# Nanobody substitutions against the toxin YafO

The target was the mRNA interferase toxin YafO from *Escherichia coli*.

Target sequence: MRVFKTKLIRLQLTAEELDALTADFISYKRDGVLPDIFGRDALYDDSFTWPLIKFERVAHIHLANENNPFPPQLRQFSRTNDEAHLVYCQGAFDEQAWLLIAILKPEPHKLARDNNQMHKIGKMAEAFRMRF

Starting nanobody, numbered sequentially along the chain: EVQLVESGGGLVKPGGSLRLSCAASGFTFDLYALAWFRQAPGKEREFVSAIDILDDTFYARSVKGRFTISRDNAKNSLYLQMNSLRAEDTAVYYCAATDEFGEDAAGTEFEYWGQGTLVTVSS

Co-folded model of the target and the binder:
């Protein structure tokens, strides 16, 4: 399993933070172990989703912060206390290839409606998925 | 085999202009971040300018406002337009490329380099 990072997410996180996030992501996707900071995981597919984001199957994971962990029973469905989303995609030709694209914060739902930002995210996913 | 070949260097008077070109082959050009670096005699190589796969541009403070980076994906070419040249711009200029997507959390270094083109700014 290979996990790639954009230059954008490498600027948003320290190397130590991104290594920890990558380890959690691998544990989740490969082994099915849901890390404590991961909440709901879903494709962007509502009526306001920018078309390129939907076409390239861009997804997001809701991230807990250290002060507001997800309730254990509701973690897979929780939207409360949600300040950040991890935006990612899987390869189109290689199921073992994944791209971590960006962190949307502090208002991830509002940022996901910014068509300029989401177009750039979609172009990153498109470029990755044309290769992987 | 990845190849980067710079051209357009030469002798120019202070206040003059010069346009550098870099021809690329051996990789999918539009999937790479591209940069210009320079090295004056007896000095360390220094960053000049970069452009990513989304055409966002970055400049060293010493050249901002005077230099313009651009790319032409159809021609697999990178350019540096240098205006208002000064004596301190005298250096060998290098074209560099790196994959936009990396597996390492700290990977920011450029993997591929050209041979360089000499720019001399002198009266």
């Amino acid at each position: 399993m290979r996990v790639f990072k954009t230059k954008l997410i490498r600027l948003q996180l320290t190397a130590e933070e991104l290594d920890a996030l990558t380890a959690d992501f691998i544990s989740y996707k490969r082994d099915g172990v849901l890390p404590d900071i991961f909440g709901r995981d879903a494709l962007y597919d509502d009526s306001f989703t920018w078309p390129l984001i939907k076409f390239e199957r861009v997804a997001h994971i809701h991230l807990a912060n250290e002060n507001n962990p997800f309730p254990p029973q509701l973690r897979q469905f929780s939207r409360t206390n949600d300040e950040a989303h991890l935006v990612y995609c899987q390869g189109a030709f290689d199921e073992q290839a994944w791209l971590l694209i960006a962190i949307l914060k502090p208002e991830p739902h509002k940022l996901a409606r910014d068509n300029n930002q989401m177009h750039k995210i979609g172009k990153m996913a498109e470029a990755f998925r044309m290769r992987f | 085999e990845v190849q980067l070949v710079e051209s357009g260097g030469g002798l120019v008077k202070p206040g003059g202009s010069l346009r550098l070109s870099c021809a690329a082959s051996g990789f999918t050009f539009d999937l790479y971040a591209l940069a210009w670096f320079r090295q004056a005699p007896g000095k360390e190589r220094e960053f000049v300018s970069a452009i990513d796969i989304l055409d966002d541009t970055f400049y060293a403070r010493s050249v901002k406002g005077r230099f313009t980076i651009s790319r032409d994906n159809a021609k697999n070419s990178l350019y540096l337009q240098m205006n208002s040249l000064r004596a301190e711009d005298t250096a060998v200029y290098y074209c560099a490329a790196t994959d936009e997507f990396g597996e390492d959390a700290a990977g920011t270094e450029f993997e591929y380099w050209g041979q360089g083109t000499l720019v001399t700014v002198s009266s």

All structures and binding effects described here were inferred by computation, not observed in experiments.

## 1. Ala106→Tyr

Ala106→Tyr, in the nanobody's CDR3, left predicted binding about the same. The alanine had only grazed Ala15, in a YafO helix, whereas the tyrosine lay against that residue and hydrogen-bonded to the target's Asp19. The backbones of binder Gly107 and Thr108 also picked up hydrogen bonds to YafO's Lys7. The contacts do not explain why these additions brought no benefit. The starting design remained the parent.

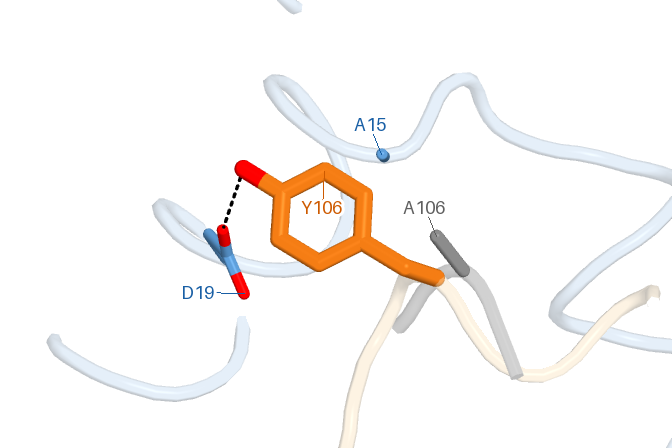
Ala106→Tyr is shown with the old side chain in gray, the new one in orange, and target residues Ala15 and Asp19 in blue. The close-ups each come from a single predicted structure, whose polar contacts are dashed; the text counts only contacts that most of the models share.

## 2. Gly102→Tyr/Glu103→Asp

With Gly102→Tyr/Glu103→Asp in CDR3, predicted binding was weaker. In the parent, this stretch ran along a YafO strand. Gly102 made a main-chain hydrogen bond with target Lys5, while Glu103 rested against target Arg2 and Phe4, formed a salt bridge with that arginine and bonded through its backbone to Lys5. The variant could not be placed reliably on the target. A bulky ring or a shortened acid might each disturb such close pairing, but this design did not separate them, and neither was kept.

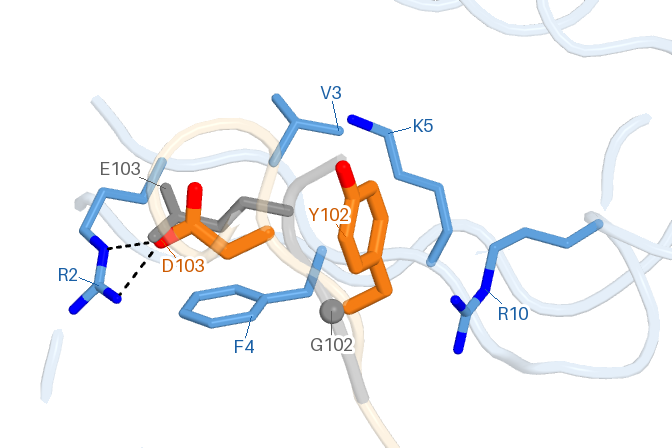
Gly102→Tyr/Glu103→Asp is shown with YafO's Arg2, Val3, Phe4, Lys5 and Arg10.

## 3. Asp99→Thr/Thr108→Asp

The CDR3 pair Asp99→Thr/Thr108→Asp gave weaker predicted binding. Binder Asp99 had formed a salt bridge with Arg131 in YafO's C-terminal helix, and Thr108 had only brushed the target's Lys7. No dependable bound arrangement emerged for the variant. Threonine cannot replace a carboxylate in an ion pair, so the lost charge at 99 was a plausible cause, although the new acid at 108 may also have contributed. The parent was retained.

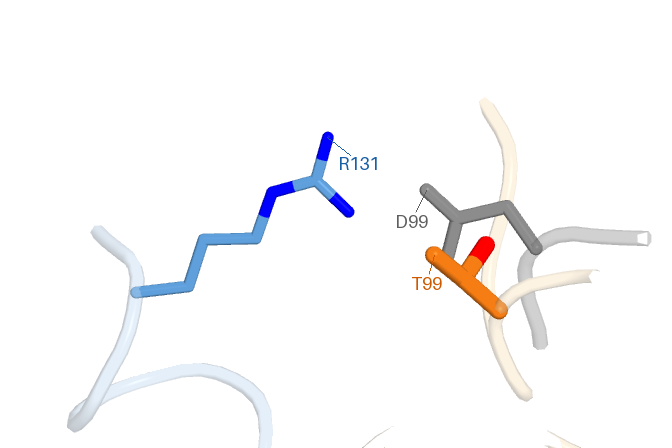
Asp99→Thr is shown with the target's Arg131.

## 4. Asp99→Gly/Thr108→Ser

Asp99→Gly/Thr108→Ser also made predicted binding weaker than the parent's, and was dropped. The model again left the nanobody's position uncertain. Serine was a mild change at a marginal contact, whereas glycine removed the acid facing YafO's Arg131 and could have loosened the loop. Together with the previous design, this suggested that the Asp99 salt bridge mattered, though position 99 was never changed alone.

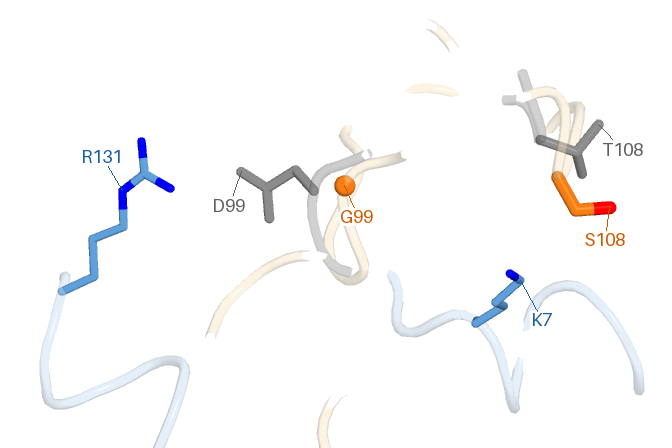
Asp99→Gly/Thr108→Ser appears with target residues Lys7 and Arg131.

## 5. Phe101→Trp

After Phe101→Trp in CDR3, predicted binding was far weaker. The phenylalanine had occupied a largely hydrophobic pocket on YafO, between strand residues Phe4, Thr6 and Leu99 and helix residues Met124, Ala127 and Phe128. The tryptophan variant yielded no trustworthy complex. An indole is larger than a phenyl ring and carries a polar NH, so it probably fitted this pocket poorly despite being aromatic. Phe101 stayed.

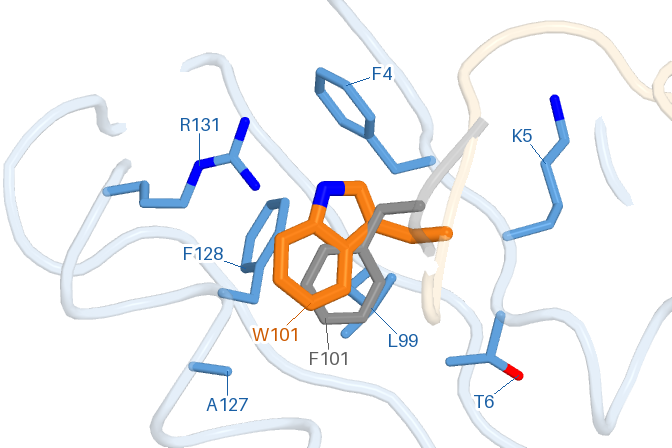
Phe101→Trp is drawn among YafO's Phe4, Lys5, Thr6, Leu99, Ala127, Phe128 and Arg131.

## 6. Leu31→Phe

Leu31→Phe, in CDR1, made predicted binding stronger. Leucine had leaned on the target's Arg131, and phenylalanine kept that contact while also reaching Ala127, a turn away on the same helix. A flat ring can lie along an arginine side chain and cover a neighbouring methyl group, which may explain why it suited this surface. This design became the parent.

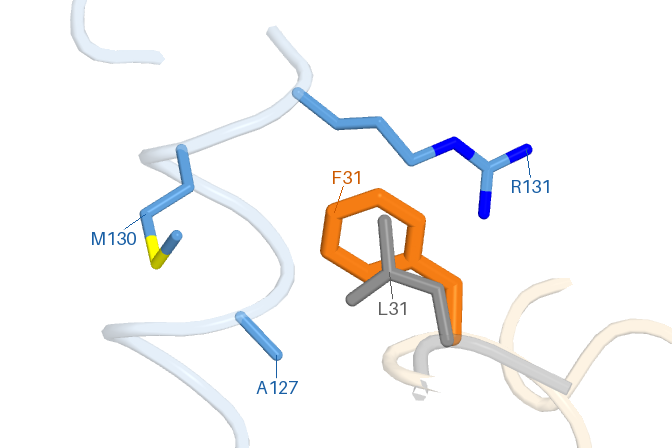
Leu31→Phe is shown beside target residues Ala127, Met130 and Arg131.

## 7. Asp30→Arg/Glu100→Pro

Combining Asp30→Arg/Glu100→Pro gave slightly stronger predicted binding. In CDR1, Asp30 had made no lasting contact, and the arginine only just reached YafO's Met130. In CDR3, Glu100 had lain against target Lys7 and hydrogen-bonded to its backbone. Proline lacked those contacts in this comparison but kept a backbone hydrogen bond to target Arg10, while binder Phe31 lost its contact with Ala127.

The contacts therefore did not account for the small gain. Proline may have stiffened the loop in a useful shape, but its effect could not be separated from the arginine's. Both substitutions were carried forward.

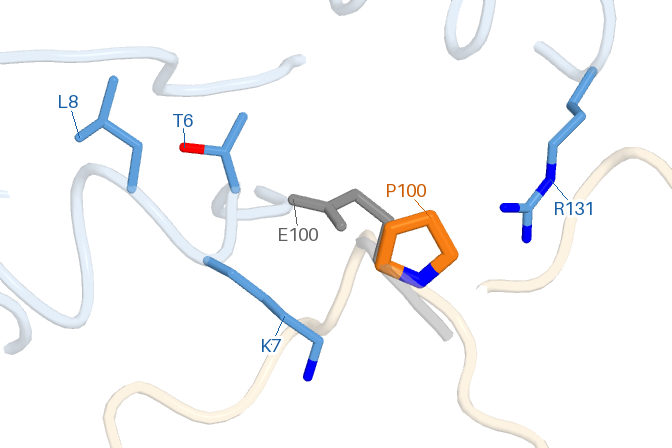
Glu100→Pro is shown with YafO's Thr6, Lys7, Leu8 and Arg131.

## 8. Leu54→Phe

With Leu54→Phe in CDR2, predicted binding was stronger. The parent's leucine had rested on Lys123 of YafO's C-terminal helix, and the phenylalanine spanned both Lys123 and Ala127. Binder Phe101 also regained a contact with target Met124 that had been present in the starting design. The larger ring probably covered more of the nonpolar surface offered by the lysine's stem and the small alanine. This design was adopted as the parent.

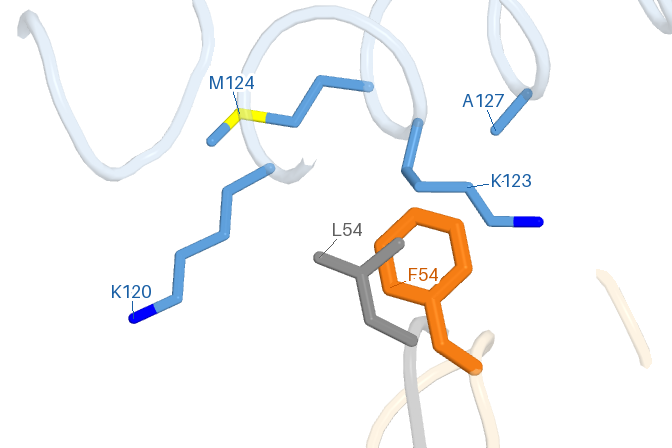
Leu54→Phe appears alongside target residues Lys120, Lys123, Met124 and Ala127.

## 9. Pro100→Glu/Phe101→Leu

Pro100→Glu/Phe101→Leu led to far weaker predicted binding. In this parent, the backbone of Pro100 bonded to both Lys7 and Arg10 of YafO, and Phe101 filled its pocket. The variant had no well-defined position on the target. Because glutamate at 100 had been tolerated in earlier parents, suspicion fell mainly on the leucine, which is smaller than phenylalanine and lacks its flat face. That substitution was not tested alone, however, and both were discarded.

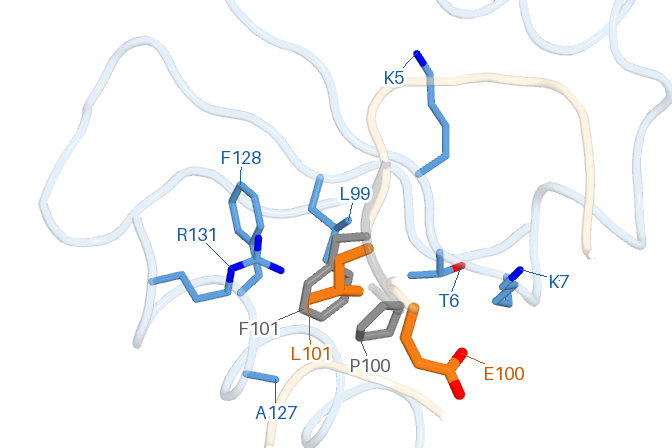
Pro100→Glu/Phe101→Leu is drawn with YafO's Lys5, Thr6, Lys7, Leu99, Ala127, Phe128 and Arg131.

## 10. Glu103→Asp

On its own, Glu103→Asp made predicted binding far weaker. Aspartate kept the charge and removed just one methylene, yet the complex could no longer be modelled with confidence. The likely issue was reach: glutamate was long enough to lie across the target's Phe4 and Arg2 and pair with the arginine while its backbone stayed bonded to Lys5. The parent kept Glu103.

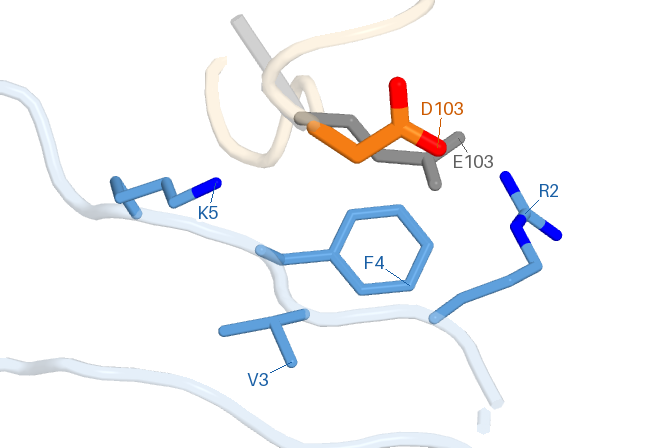
Glu103→Asp is shown with target residues Arg2, Val3, Phe4 and Lys5.

## 11. Glu103→Asp/Ala105→Thr

For Glu103→Asp/Ala105→Thr, predicted binding was again far weaker than the parent's. Binder Ala105 had nestled against Ala15 and Leu18 in a YafO helix, and no reliable model showed how the branched threonine would sit there. The shorter acid had already produced a large loss by itself, so this design showed only that threonine did not rescue it. Neither substitution was retained.

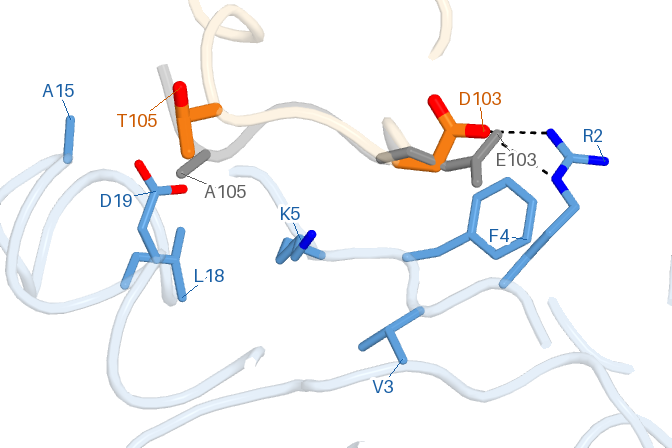
Glu103→Asp/Ala105→Thr appears with YafO's Arg2 through Lys5, Ala15, Leu18 and Asp19.

## 12. Asp104→Trp

Asp104→Trp, in CDR3, resulted in weaker predicted binding. Aspartate and tryptophan alike only skimmed the target's Lys5 and Arg10, and binder Glu111 gained a salt bridge to YafO's Lys7, so the contacts offered no clear cause. Possibly an acid near these basic residues was more useful than a large ring with little to bury itself against. The parent was unchanged.

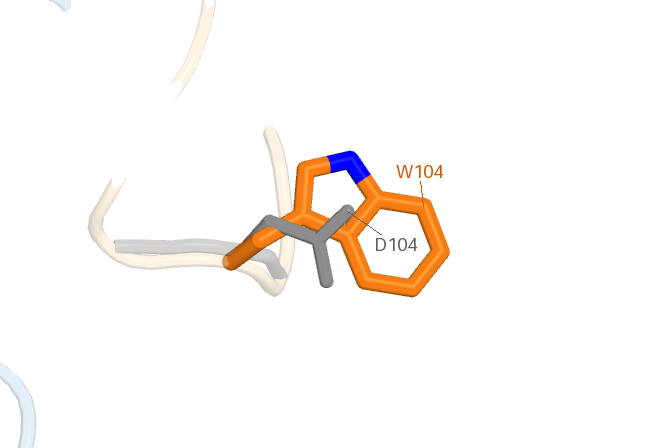
Asp104→Trp is shown with no target residue near enough to be drawn.

## 13. Gly102→Ile

With Gly102→Ile, predicted binding came out weaker. Isoleucine preserved the main-chain hydrogen bond with YafO's Lys5 and added side-chain contact with Arg10, but the surrounding interface shifted. The backbone bond to target Arg10 passed from binder Pro100 to Ala105, and Thr98 lost its hydrogen bond to target Lys7. In CDR2, Phe54 traded YafO's Ala127 for Met124, and Asp56 formed a salt bridge with target Lys120.

A bulky side chain at 102 may force the loop to seat differently, a reading also compatible with the earlier tyrosine design. Glycine was kept.

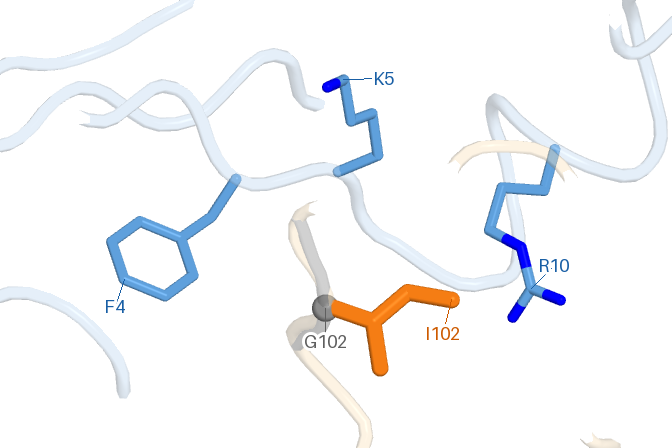
Gly102→Ile is drawn with target residues Phe4, Lys5 and Arg10.

## 14. Phe101→Trp/Gly107→Ser

Phe101→Trp/Gly107→Ser produced far weaker predicted binding. The tryptophan still met YafO's Phe4, Leu99, Ala127 and Phe128, but exchanged Thr6 and Met124 for Arg131 and Phe132. Where binder Gly107 had grazed target Arg10, serine made a backbone hydrogen bond to it.

Elsewhere, binder Phe31 moved from the target's Arg131 to Glu126, and Arg30 paired with that glutamate while approaching the like charge of target Lys123. The nanobody also lost the Phe54 contact with Ala127 and the Thr98 hydrogen bond to Lys7. Since tryptophan alone had been similarly damaging, the oversized ring probably drove this rearrangement. The design was set aside.

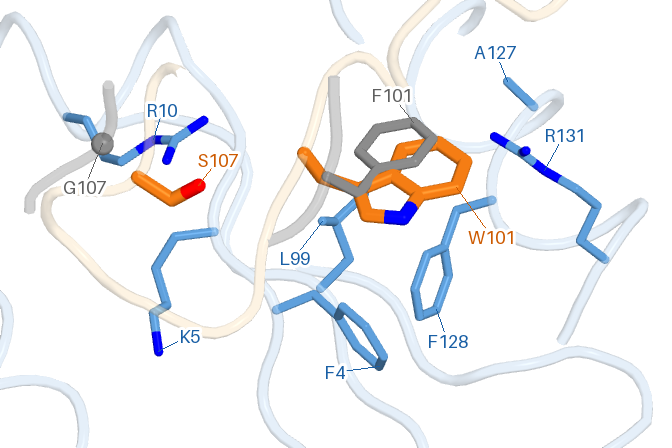
Phe101→Trp/Gly107→Ser is shown with YafO's Phe4, Lys5, Arg10, Leu99, Ala127, Phe128 and Arg131.

## 15. Gly107→Asp

Gly107→Asp, in CDR3, left predicted binding essentially unchanged. In place of glycine's glancing contact with target Arg10, aspartate formed a salt bridge with target Lys7, which also bonded to the backbone of binder Glu109. Meanwhile Thr98 lost its hydrogen bond to that lysine, and Phe101 lost contact with YafO's Met124. The gains and losses may have cancelled, and the parent was retained.

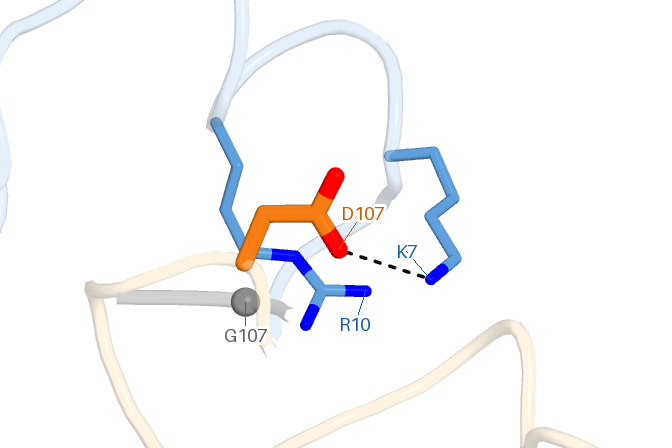
Gly107→Asp appears with target residues Lys7 and Arg10.

## The resulting design and what YafO wants from a binder

The best design overall was design 8, carrying Asp30→Arg/Leu31→Phe/Leu54→Phe/Glu100→Pro. Its predicted binding was far stronger than the starting nanobody's, and its interface was modelled with moderate confidence.

Final sequence: EVQLVESGGGLVKPGGSLRLSCAASGFTFRFYALAWFRQAPGKEREFVSAIDIFDDTFYARSVKGRFTISRDNAKNSLYLQMNSLRAEDTAVYYCAATDPFGEDAAGTEFEYWGQGTLVTVSS

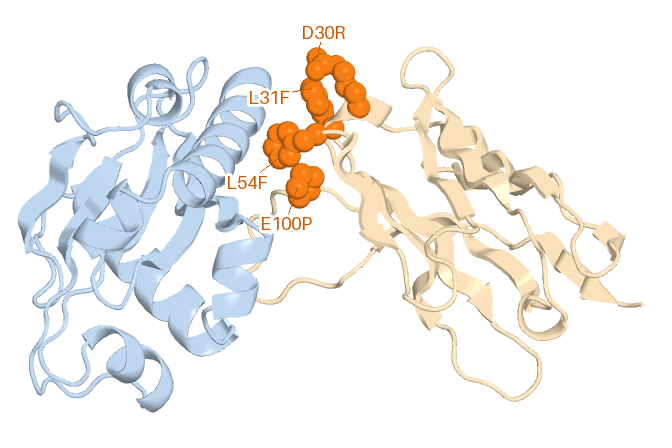
The whole final complex is shown with YafO in pale blue, the nanobody in pale orange, and the side chains that differ from the start as orange spheres.

The predictions favored a CDR3 core of Phe101, Gly102 and Glu103: a phenyl ring sized for the pocket between YafO's strands and C-terminal helix, a glycine paired with the backbone of target Lys5, and an acid long enough to reach target Arg2. Around this core, binder Asp99 appeared to matter as the partner of YafO's Arg131. Thr98 and the Pro100 backbone held the target's Lys7, and Ala105 sat against its Ala15 and Leu18, although none of these flanking positions was tested alone.

The clearest predicted gains came from phenylalanines at binder positions 31 and 54, lying on the target helix at Arg131 and at Lys123 and Ala127, respectively. The predictions argued against resizing the ring at 101, shortening the acid at 103, adding bulk at 102 or 104 and, less certainly, removing the charge at 99. Extra polar contacts from 106 or 107 made little difference. Overall, they favored preserving the fit of the CDR3 core while broadening aromatic contact from CDR1 and CDR2.